An arginine on a β-strand of the target, a SiaC family regulatory phosphoprotein domain-containing protein from Bacteroidota, was the landmark of this site. In the starting model, nanobody (VHH) glutamates paired with its charge while a tryptophan lay against it. All structures and binding verdicts here were computed predictions, with nothing measured.

Target sequence: MSIEIIQPGSNNIPRITYDQDEDVLSITGRSIAERPEIIYAPLEEWIRAHLNRFTALRLVIFLEYINSGSSKALRDVLRMISGYRAPRYRIRITWLYEEDDEAMHELGEHYRDAAGVNMDVQMVL

Starting nanobody, numbered sequentially along the chain: EVQLVESGGGLVQPGGSLRLSCAASGFISEYAWMYWVRQAPGKGLEWVSEIMQAFGLIKYPQSVRGRFTISRDNAKNTLYLQMNSLRPEDTAVYYCAKERAGTPPDDDVEDLDVRGQGTLVTVSS

Here is the predicted structure of the unmutated complex.
């Protein structure tokens, strides 16, 4: 079993998992905690430690809903990742949204533009 | 180490159809990024289909969109490429591949782990 559960998730807290065999970190569900730093600060540290050691990561973000505090915290994580610019870093970020979810579509486009991160924004069919 | 074996190629007239198979020797995670790529005579590798099963991600370049369909049968450890409305420019050796962890920020086929002999598709009148 290659899946590590970093954050099991709940109605208000996203599920965060890491597939060791494929090097895929996934953030899914709903992100509406009052204090998002409790979720995103440890995530930021995990990603930093991972990239400093292995120089590679594939990140998938598929959220049904995200509140403004969590949105800011996630953007800060993405901005931190964008600082890993040396050619040895192999980072792929994919932002997924459901068909009809214009808010999440626009947010993904915004992060790609504003955070300076190379991110693929895709609709799930 | 999982091995991938392509089959199903052959000689077909323009407008015809072929279904390619890619048999895997063992388990491939649903989080794996799997591809069909092709190499026309005297040319480099060209990506023609992508699937990431865990989140239902399927992509095609414009050159094959609407004509090619990728699918995956997890029970048989097999990836398929259904090719319809074939054209002479589709003539190539076709390979399936799994993306290596640590893919660079740009979409680049040279990071794909192409190991098999491929299967030749010839489209000729």
């Amino acid at each position: 079993m290659s899946i590590e559960i970093i954050q099991p998730g709940s109605n208000n807290i996203p599920r965060i998992t890491y597939d060791q065999d494929e090097d895929v970190l996934s953030i899914t569900g709903r992100s509406i905690a009052e204090r998002p730093e409790i979720i995103y600060a440890p995530l930021e540290e995990w990603i930093r430690a991972h990239l400093n050691r292995f120089t590679a990561l594939r990140l998938v973000i598929f959220l049904e809903y995200i509140n403004s505090g969590s949105s800011k915290a996630l953007r800060d994580v993405l901005r931190m990742i964008s600082g890993y610019r040396a050619p040895r870093y192999r980072i792929r970020i994919t932002w997924l949204y459901e068909e009809d979810d214009e808010a999440m579509h626009e947010l993904g486009e915004h992060y790609r533009d504003a955070a300076g991160v190379n991110m693929d924004v895709q609709m799930v069919l | 180490e999982v091995q991938l074996v392509e089959s199903g190629g052959g000689l077909v007239q323009p407008g015809g159809s072929l279904r390619l198979s890619c048999a895997a020797s063992g388990f491939i995670s649903e989080y794996a990024w799997m591809y069909w790529v092709r190499q026309a005579p005297g040319k480099g590798l060209e990506w023609v289909s992508e699937i990431m099963q865990a989140f239902g991600l399927i992509k095609y370049p414009q050159s094959v969109r609407g004509r090619f369909t990728i699918s995956r049968d997890n029970a048989k450890n097999t990836l398929y490429l259904q090719m319809n409305s074939l054209r002479p420019e589709d003539t190539a050796v076709y390979y399936c591949a799994k993306e290596r962890a640590g893919t660079p920020p740009d979409d680049d086929v040279e990071d794909l782990d192409v190991r098999g002999q491929g299967t030749l598709v010839t489209v000729s009148s």

Round 1. In the Ala32Val variant, the predicted interaction with the target was greatly weakened. Ala32 in the binder's CDR1 had rested against target Glu22, and with valine the nanobody could not be placed reliably. A branched side chain may have needed more room than this spot offered.

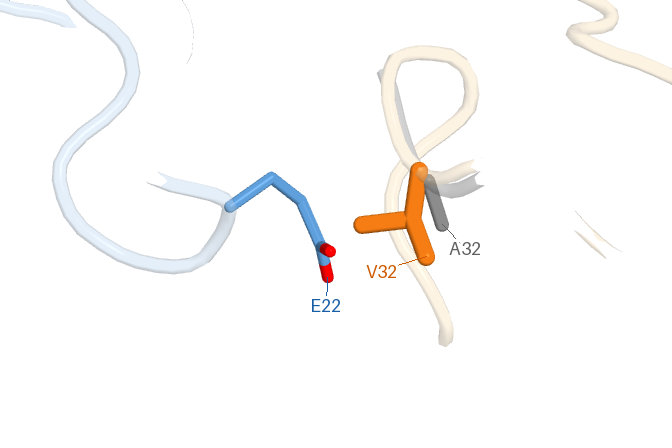
Ala32Val overlaid on the earlier pose, with the old side chain in gray, the new one in orange and target Glu22 in blue. Only one of the repeated predictions is pictured each time, with dashes for its possible hydrogen bonds; only those that persist from model to model count as bonds in the text.

Round 2. Scored the Glu50Ser+Asp106Ser variant; predicted verdict strongly detrimental. Binder Glu50 in CDR2 had formed a salt bridge with target Arg92, while Asp106 in CDR3 only grazed target Asn118. No dependable complex emerged. Losing the charge pair was the likelier cause, though neither mutation was tested alone.

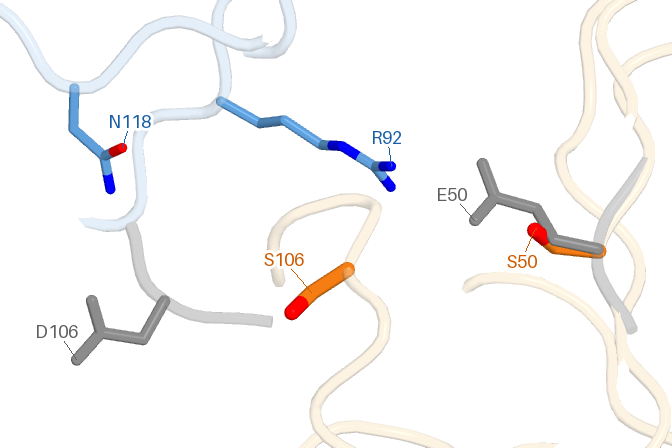
Glu50Ser+Asp106Ser overlaid on the earlier pose, with target Arg92 and Asn118.

Round 3. The computed outcome of Ala32Tyr for engagement of the target was a large loss. A bulky ring replaced the methyl group that had touched target Glu22, and the binding geometry became uncertain. Together with valine, this suggested a tight space.

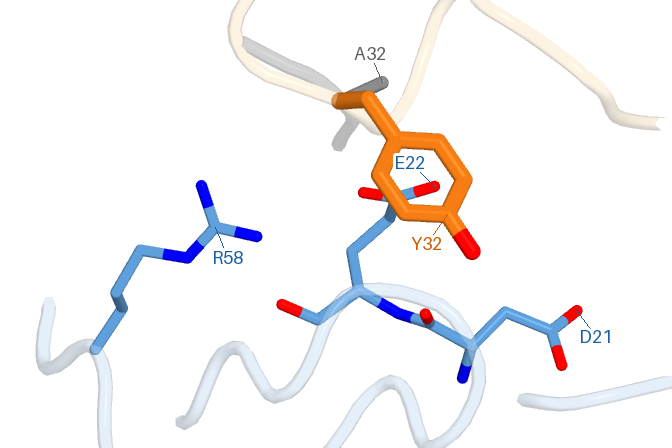
Ala32Tyr overlaid on the earlier pose, with target Asp21, Glu22 and Arg58.

Round 4. In the Ala101Tyr variant, the modelled interaction was essentially preserved. Ala101 in CDR3 had only brushed target Glu22, Asp23 and Arg58, whereas tyrosine lay against Asp23 and Ala56. The ring fitted but brought no clear benefit, so the starting sequence remained the working design.

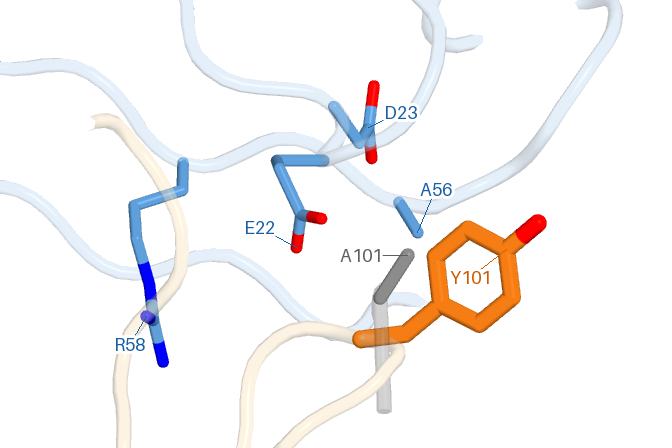
Ala101Tyr among target Glu22, Asp23, Ala56 and Arg58.

Round 5. Scored the Glu50Tyr+Lys98Tyr variant; predicted verdict severely detrimental. Binder Glu50 had paired with target Arg92, and binder Lys98 in CDR3 with target Glu22. Neutral tyrosines could supply neither salt bridge, which plausibly explained why the model found no convincing arrangement. Their separate costs were unknown.

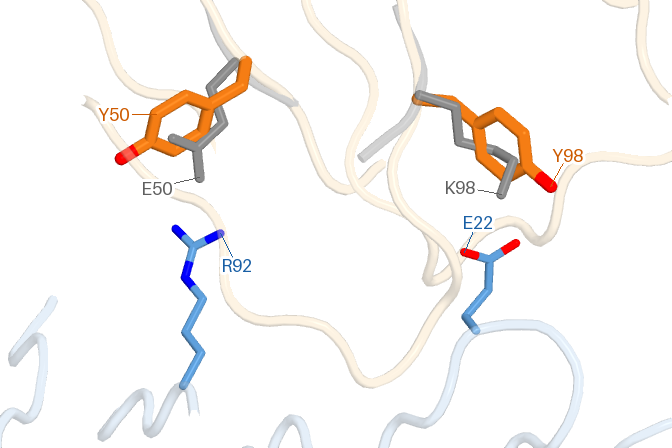
Glu50Tyr+Lys98Tyr overlaid on the earlier pose, with target Glu22 and Arg92.

Round 6. The predicted outcome of Gly102Arg+Asp111Gly, both in CDR3, was improved engagement. Binder Gly102 had scarcely reached target Asp23, Ala56 and Arg90. Arginine formed a salt bridge with target Asp23, hydrogen-bonded to Tyr18 and packed against Phe54 and Ala56, chemistry that suited its long stem and charged tip. Binder position 111 made no lasting contact before or after, and binder Tyr35 lost its hydrogen bond to target Arg92. The contacts pointed to the arginine without isolating it. Both mutations entered the working design.

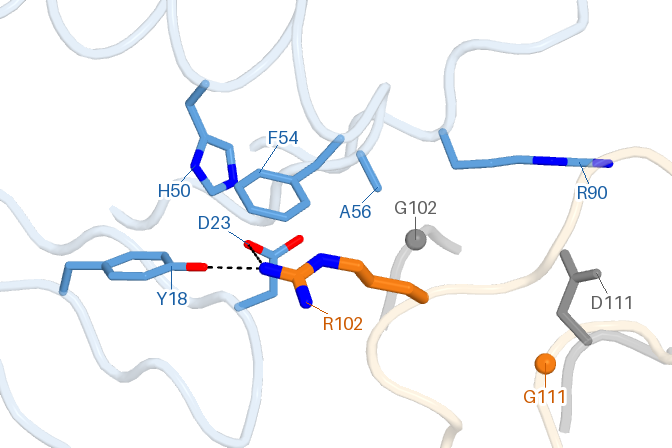
Gly102Arg+Asp111Gly with target Tyr18, Asp23, Phe54, Ala56 and Arg90.

Round 7. In the Ala101Asp variant, the predicted interaction was much weaker. Binder Ala101 by now sat against target Glu22, and aspartate left the complex poorly defined. Since the larger tyrosine had been tolerated on the starting sequence, repulsion from target Glu22 and Asp23 seemed a better explanation than size.

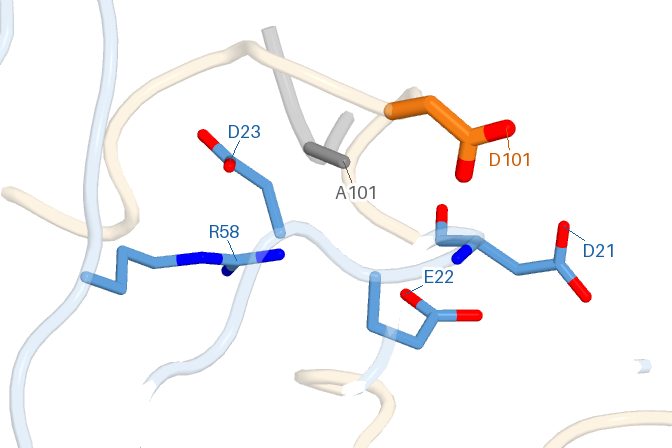
Ala101Asp near target Asp21, Glu22, Asp23 and Arg58.

Round 8. Scored the Lys59Asn+Pro105Gln variant; computed verdict strongly detrimental. Lys59 in CDR2 had made a salt bridge with target Asp120 and leaned on Gln122; the shorter, neutral asparagine merely skimmed Gln122. Neither residue at CDR3 position 105 held a steady contact. Binder Leu57 gained packing against target Leu96, but binder Arg102 lost its salt bridge to target Asp23. The missing charge pairs probably mattered, although blame could not be divided between the mutations.

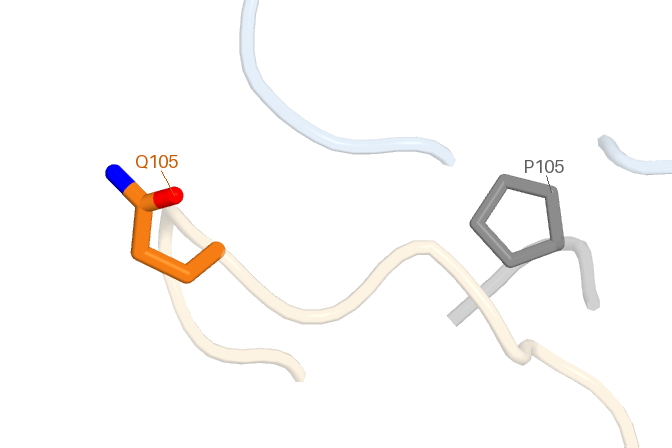
Pro105Gln, with the old binder overlaid on the new pose and no target residue near enough to draw.

Round 9. The outcome of Arg102Lys for predicted engagement was a loss. Lysine kept the hydrogen bond to target Tyr18 and the packing against Asp23 and Phe54, but gave up the Asp23 salt bridge and the Ala56 contact. Binder Tyr35 and Leu57 regained contacts with target Arg92 and Leu96, respectively, without making up the difference. Arginine's broad guanidinium group apparently served several partners better than a single amine.

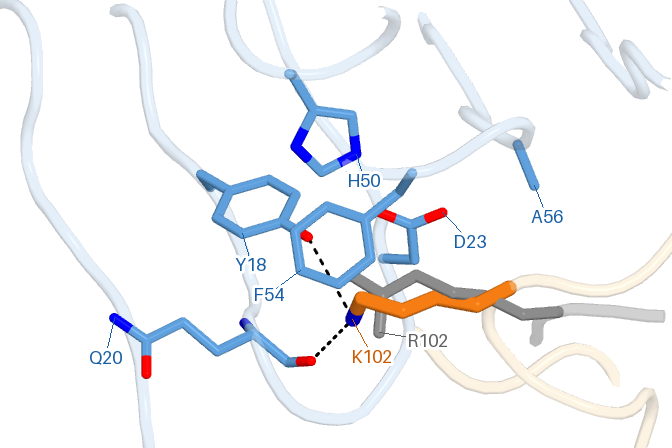
Arg102Lys with target Tyr18, Asp23, Phe54 and Ala56.

Round 10. In the Tyr31Ala variant, the computed interaction was weakened. Tyr31 in CDR1 had covered target Ile3, Asp19, Glu22 and Val24, of which alanine reached only Glu22. Binder Arg102 also lost its salt bridge to target Asp23. This partly greasy, partly polar patch seemed to reward a broad ring.

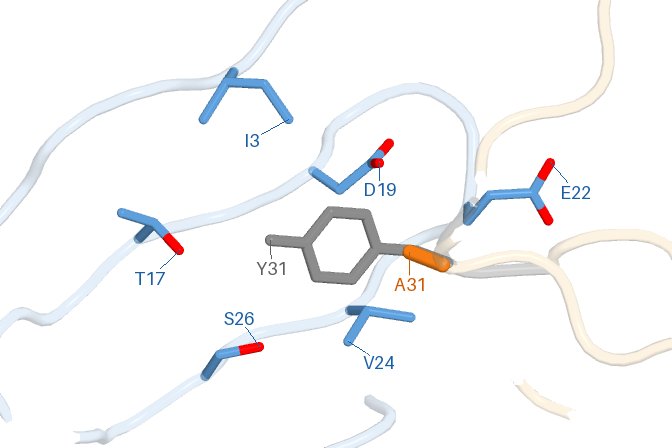
Tyr31Ala facing target Ile3, Asp19, Glu22 and Val24.

Round 11. Scored the Phe55Ile variant; predicted verdict heavily detrimental. Phe55 in CDR2 had lain across the target's strands at Ser26, Thr28, Val60, Phe62 and Leu96. Isoleucine yielded no trustworthy placement despite also being hydrophobic, suggesting that the ring's flat shape and reach mattered.

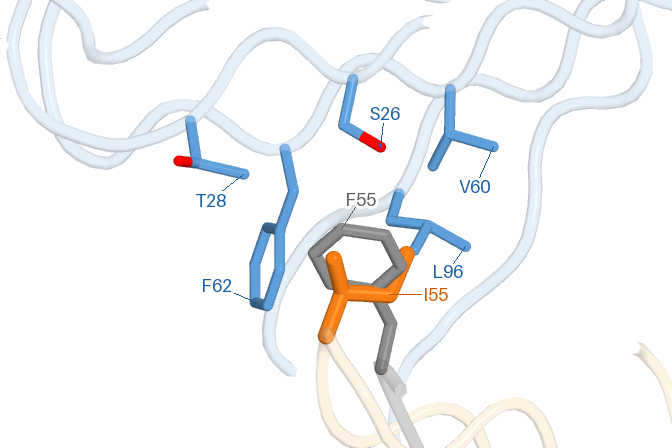
Phe55Ile over target Ser26, Thr28, Val60, Phe62 and Leu96.

Round 12. The modelled outcome of Tyr31Ile for engagement was a large loss. Without the ring that had spanned target Ile3, Asp19, Glu22 and Val24, the nanobody's position was unresolved. Isoleucine fared worse than alanine, perhaps because it added an awkward branch near the backbone as well as removing the ring.

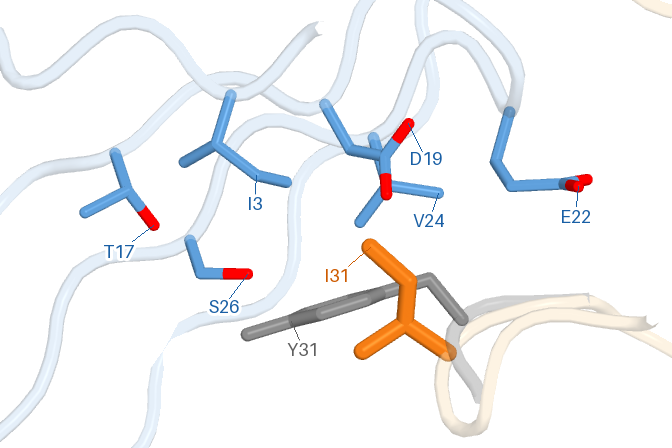
Tyr31Ile beside target Ile3, Asp19, Glu22 and Val24.

Round 13. In the Pro105Val variant, the predicted interaction was strengthened. Proline had made no consistent contact, whereas valine nestled against target Asn52, Arg53, Phe54 and Thr55, where a helix gives way to a loop. It also formed a main-chain hydrogen bond with the Arg53 backbone. Replacing proline frees an amide NH and relaxes the chain, either of which could have allowed this. Binder Leu57 and Ala101 gained packing against target Leu96 and Asp23, and the binder Arg100 backbone bonded to target Arg58, while binder Ser29 lost its hydrogen bond to target Asp19. Val105 joined the working design.

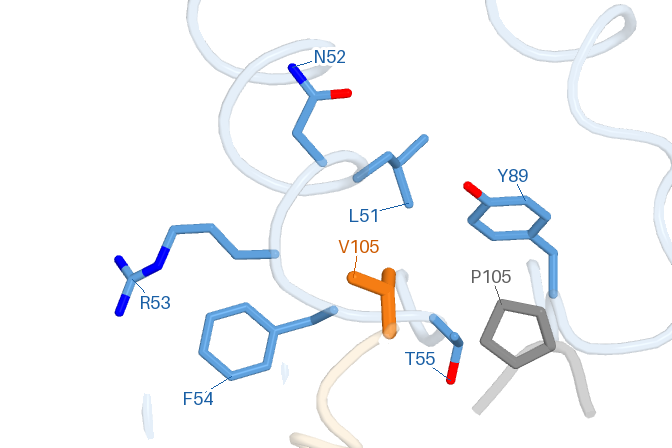
Pro105Val, with the old binder overlaid on the new pose, beside target Asn52, Arg53, Phe54 and Thr55.

Round 14. Scored the Trp33Gln variant; computed verdict sharply detrimental. Trp33 in CDR1 had rested on target Arg92; glutamine instead touched and hydrogen-bonded to target Arg58. Despite some gains elsewhere, binder Phe55, Arg100 and Asp113 lost their links to target Phe62, Arg58 and Arg90, respectively. An indole face suits arginine packing, and it may also have steadied the surrounding loops.

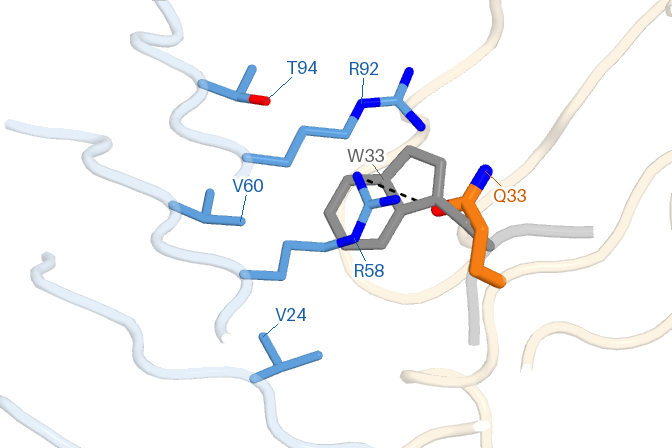
Trp33Gln with target Arg58, Val60, Arg92 and Thr94.

Round 15. The expected outcome of Glu99Tyr+Gly111Ser for engagement was a loss. Glu99 in CDR3 had formed salt bridges with target Arg58 and Arg92, while tyrosine offered packing against Arg58 and a hydrogen bond to target Asp23. Binder Gly111 had by then acquired a backbone hydrogen bond to target Arg90, which serine lacked. Binder Tyr31 also shed most of its packing, and binder Lys59 came near the like charge of target Arg92. Either mutation could have contributed.

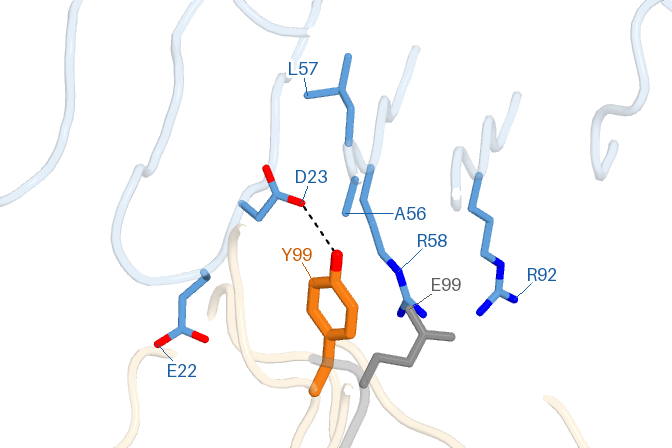
Glu99Tyr with target Asp23, Arg58 and Arg92.

Round 16. In the Thr103Leu variant, the modelled interaction was strengthened. Both residues at this CDR3 position made the same backbone hydrogen bonds with target Thr55. Binder Ser29 recovered its bond to target Asp19, while binder Arg102 lost packing against target Asp23 and approached the positive Arg53. These contacts did not clearly explain the gain. Leu103 was carried into the working design.

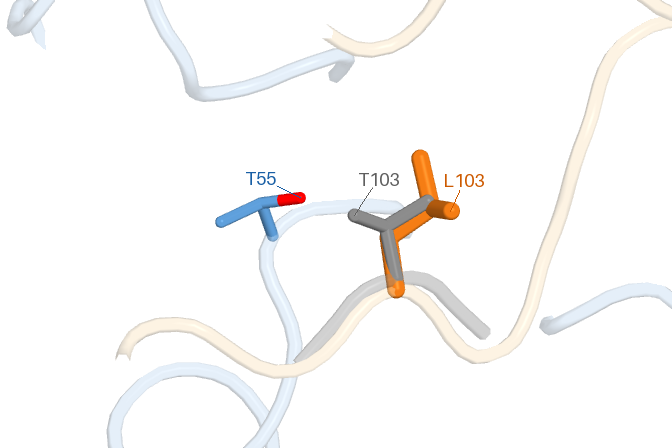
Thr103Leu next to target Thr55.

Round 17. Scored the Tyr31Glu variant; predicted verdict strongly detrimental. No reliable complex was obtained. Glutamate removed the ring from target Ile3 and Val24 and would have brought negative charge toward Asp19 and Glu22, probably adding repulsion to lost packing.

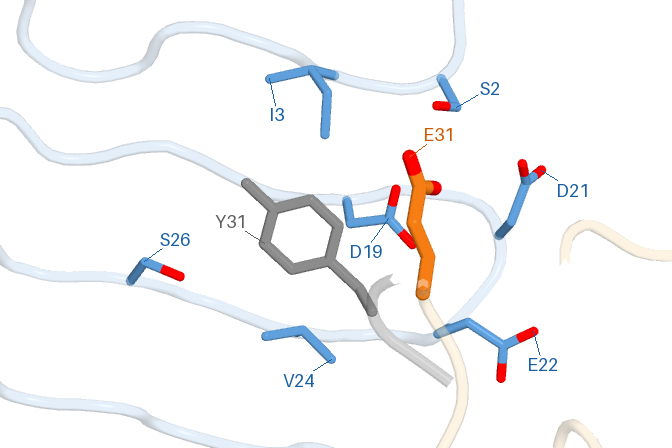
Tyr31Glu overlaid on the earlier pose, with target Ile3, Asp19, Glu22 and Val24.

Round 18. The computed outcome of Phe27Ser+Val105Tyr for engagement was a large loss. Phe27 in CDR1 had lightly touched target Asp21, and serine made no stable contact. Binder Tyr105 kept the backbone bond to target Arg53 and engaged Thr55 and Arg88, but lacked valine's packing against Asn52, Arg53 and Phe54. Binder Arg102 lost its hydrogen bonds to target Tyr18 and Asp23, and new contacts from binder Ser29 and Ile58 did not compensate. The ring may have displaced CDR3, though a role for Phe27Ser could not be excluded.

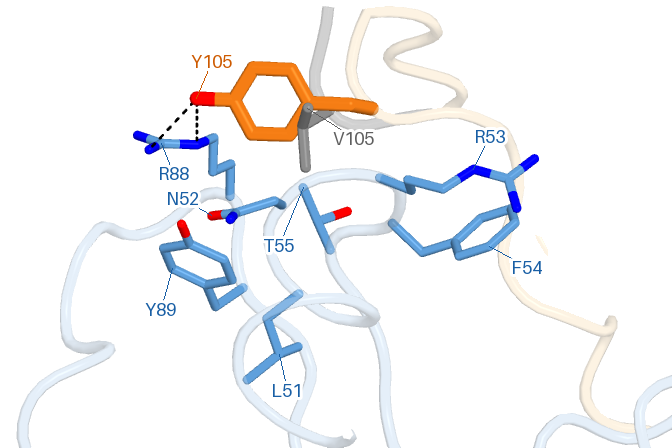
Val105Tyr with target Asn52, Arg53, Phe54, Thr55 and Arg88.

The best design of the series carried Gly102Arg+Thr103Leu+Pro105Val+Asp111Gly. It ranked far above the start in predicted binding, and its interface was modelled with confidence.

Final sequence: EVQLVESGGGLVQPGGSLRLSCAASGFISEYAWMYWVRQAPGKGLEWVSEIMQAFGLIKYPQSVRGRFTISRDNAKNTLYLQMNSLRPEDTAVYYCAKERARLPVDDDVEGLDVRGQGTLVTVSS

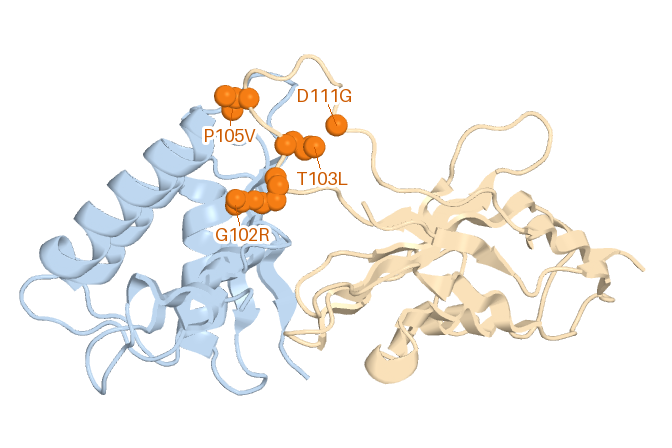
The whole final complex, with the target in pale blue, the binder in pale orange and side chains that differ from the start as orange spheres.

Against this target, the predictions favored aromatic side chains combined with matched charges. Binder Tyr31 covered the target patch around Ile3 and Val24, binder Phe55 lay on the strands around target Val60 and Phe62, and binder Trp33 met target Arg58 and Arg92. Binder Glu50 and Glu99 balanced those arginines, while binder Lys59 and Lys98 paired with target Asp120 and Glu22, although these charges were only ever changed alongside another mutation.

In CDR3, the predictions preferred arginine at 102 to reach target Tyr18 and Asp23, and a compact valine at 105 with its backbone free to pair with target Arg53. They also favored leucine at 103 for unclear reasons, while glycine at 111 was retained without a test of its own. The changes to avoid, by these predictions, were enlarging binder Ala32, placing an acid at binder position 31 or 101 near the target's acidic loop, replacing the interface rings with non-aromatic side chains, and neutralizing the salt bridges.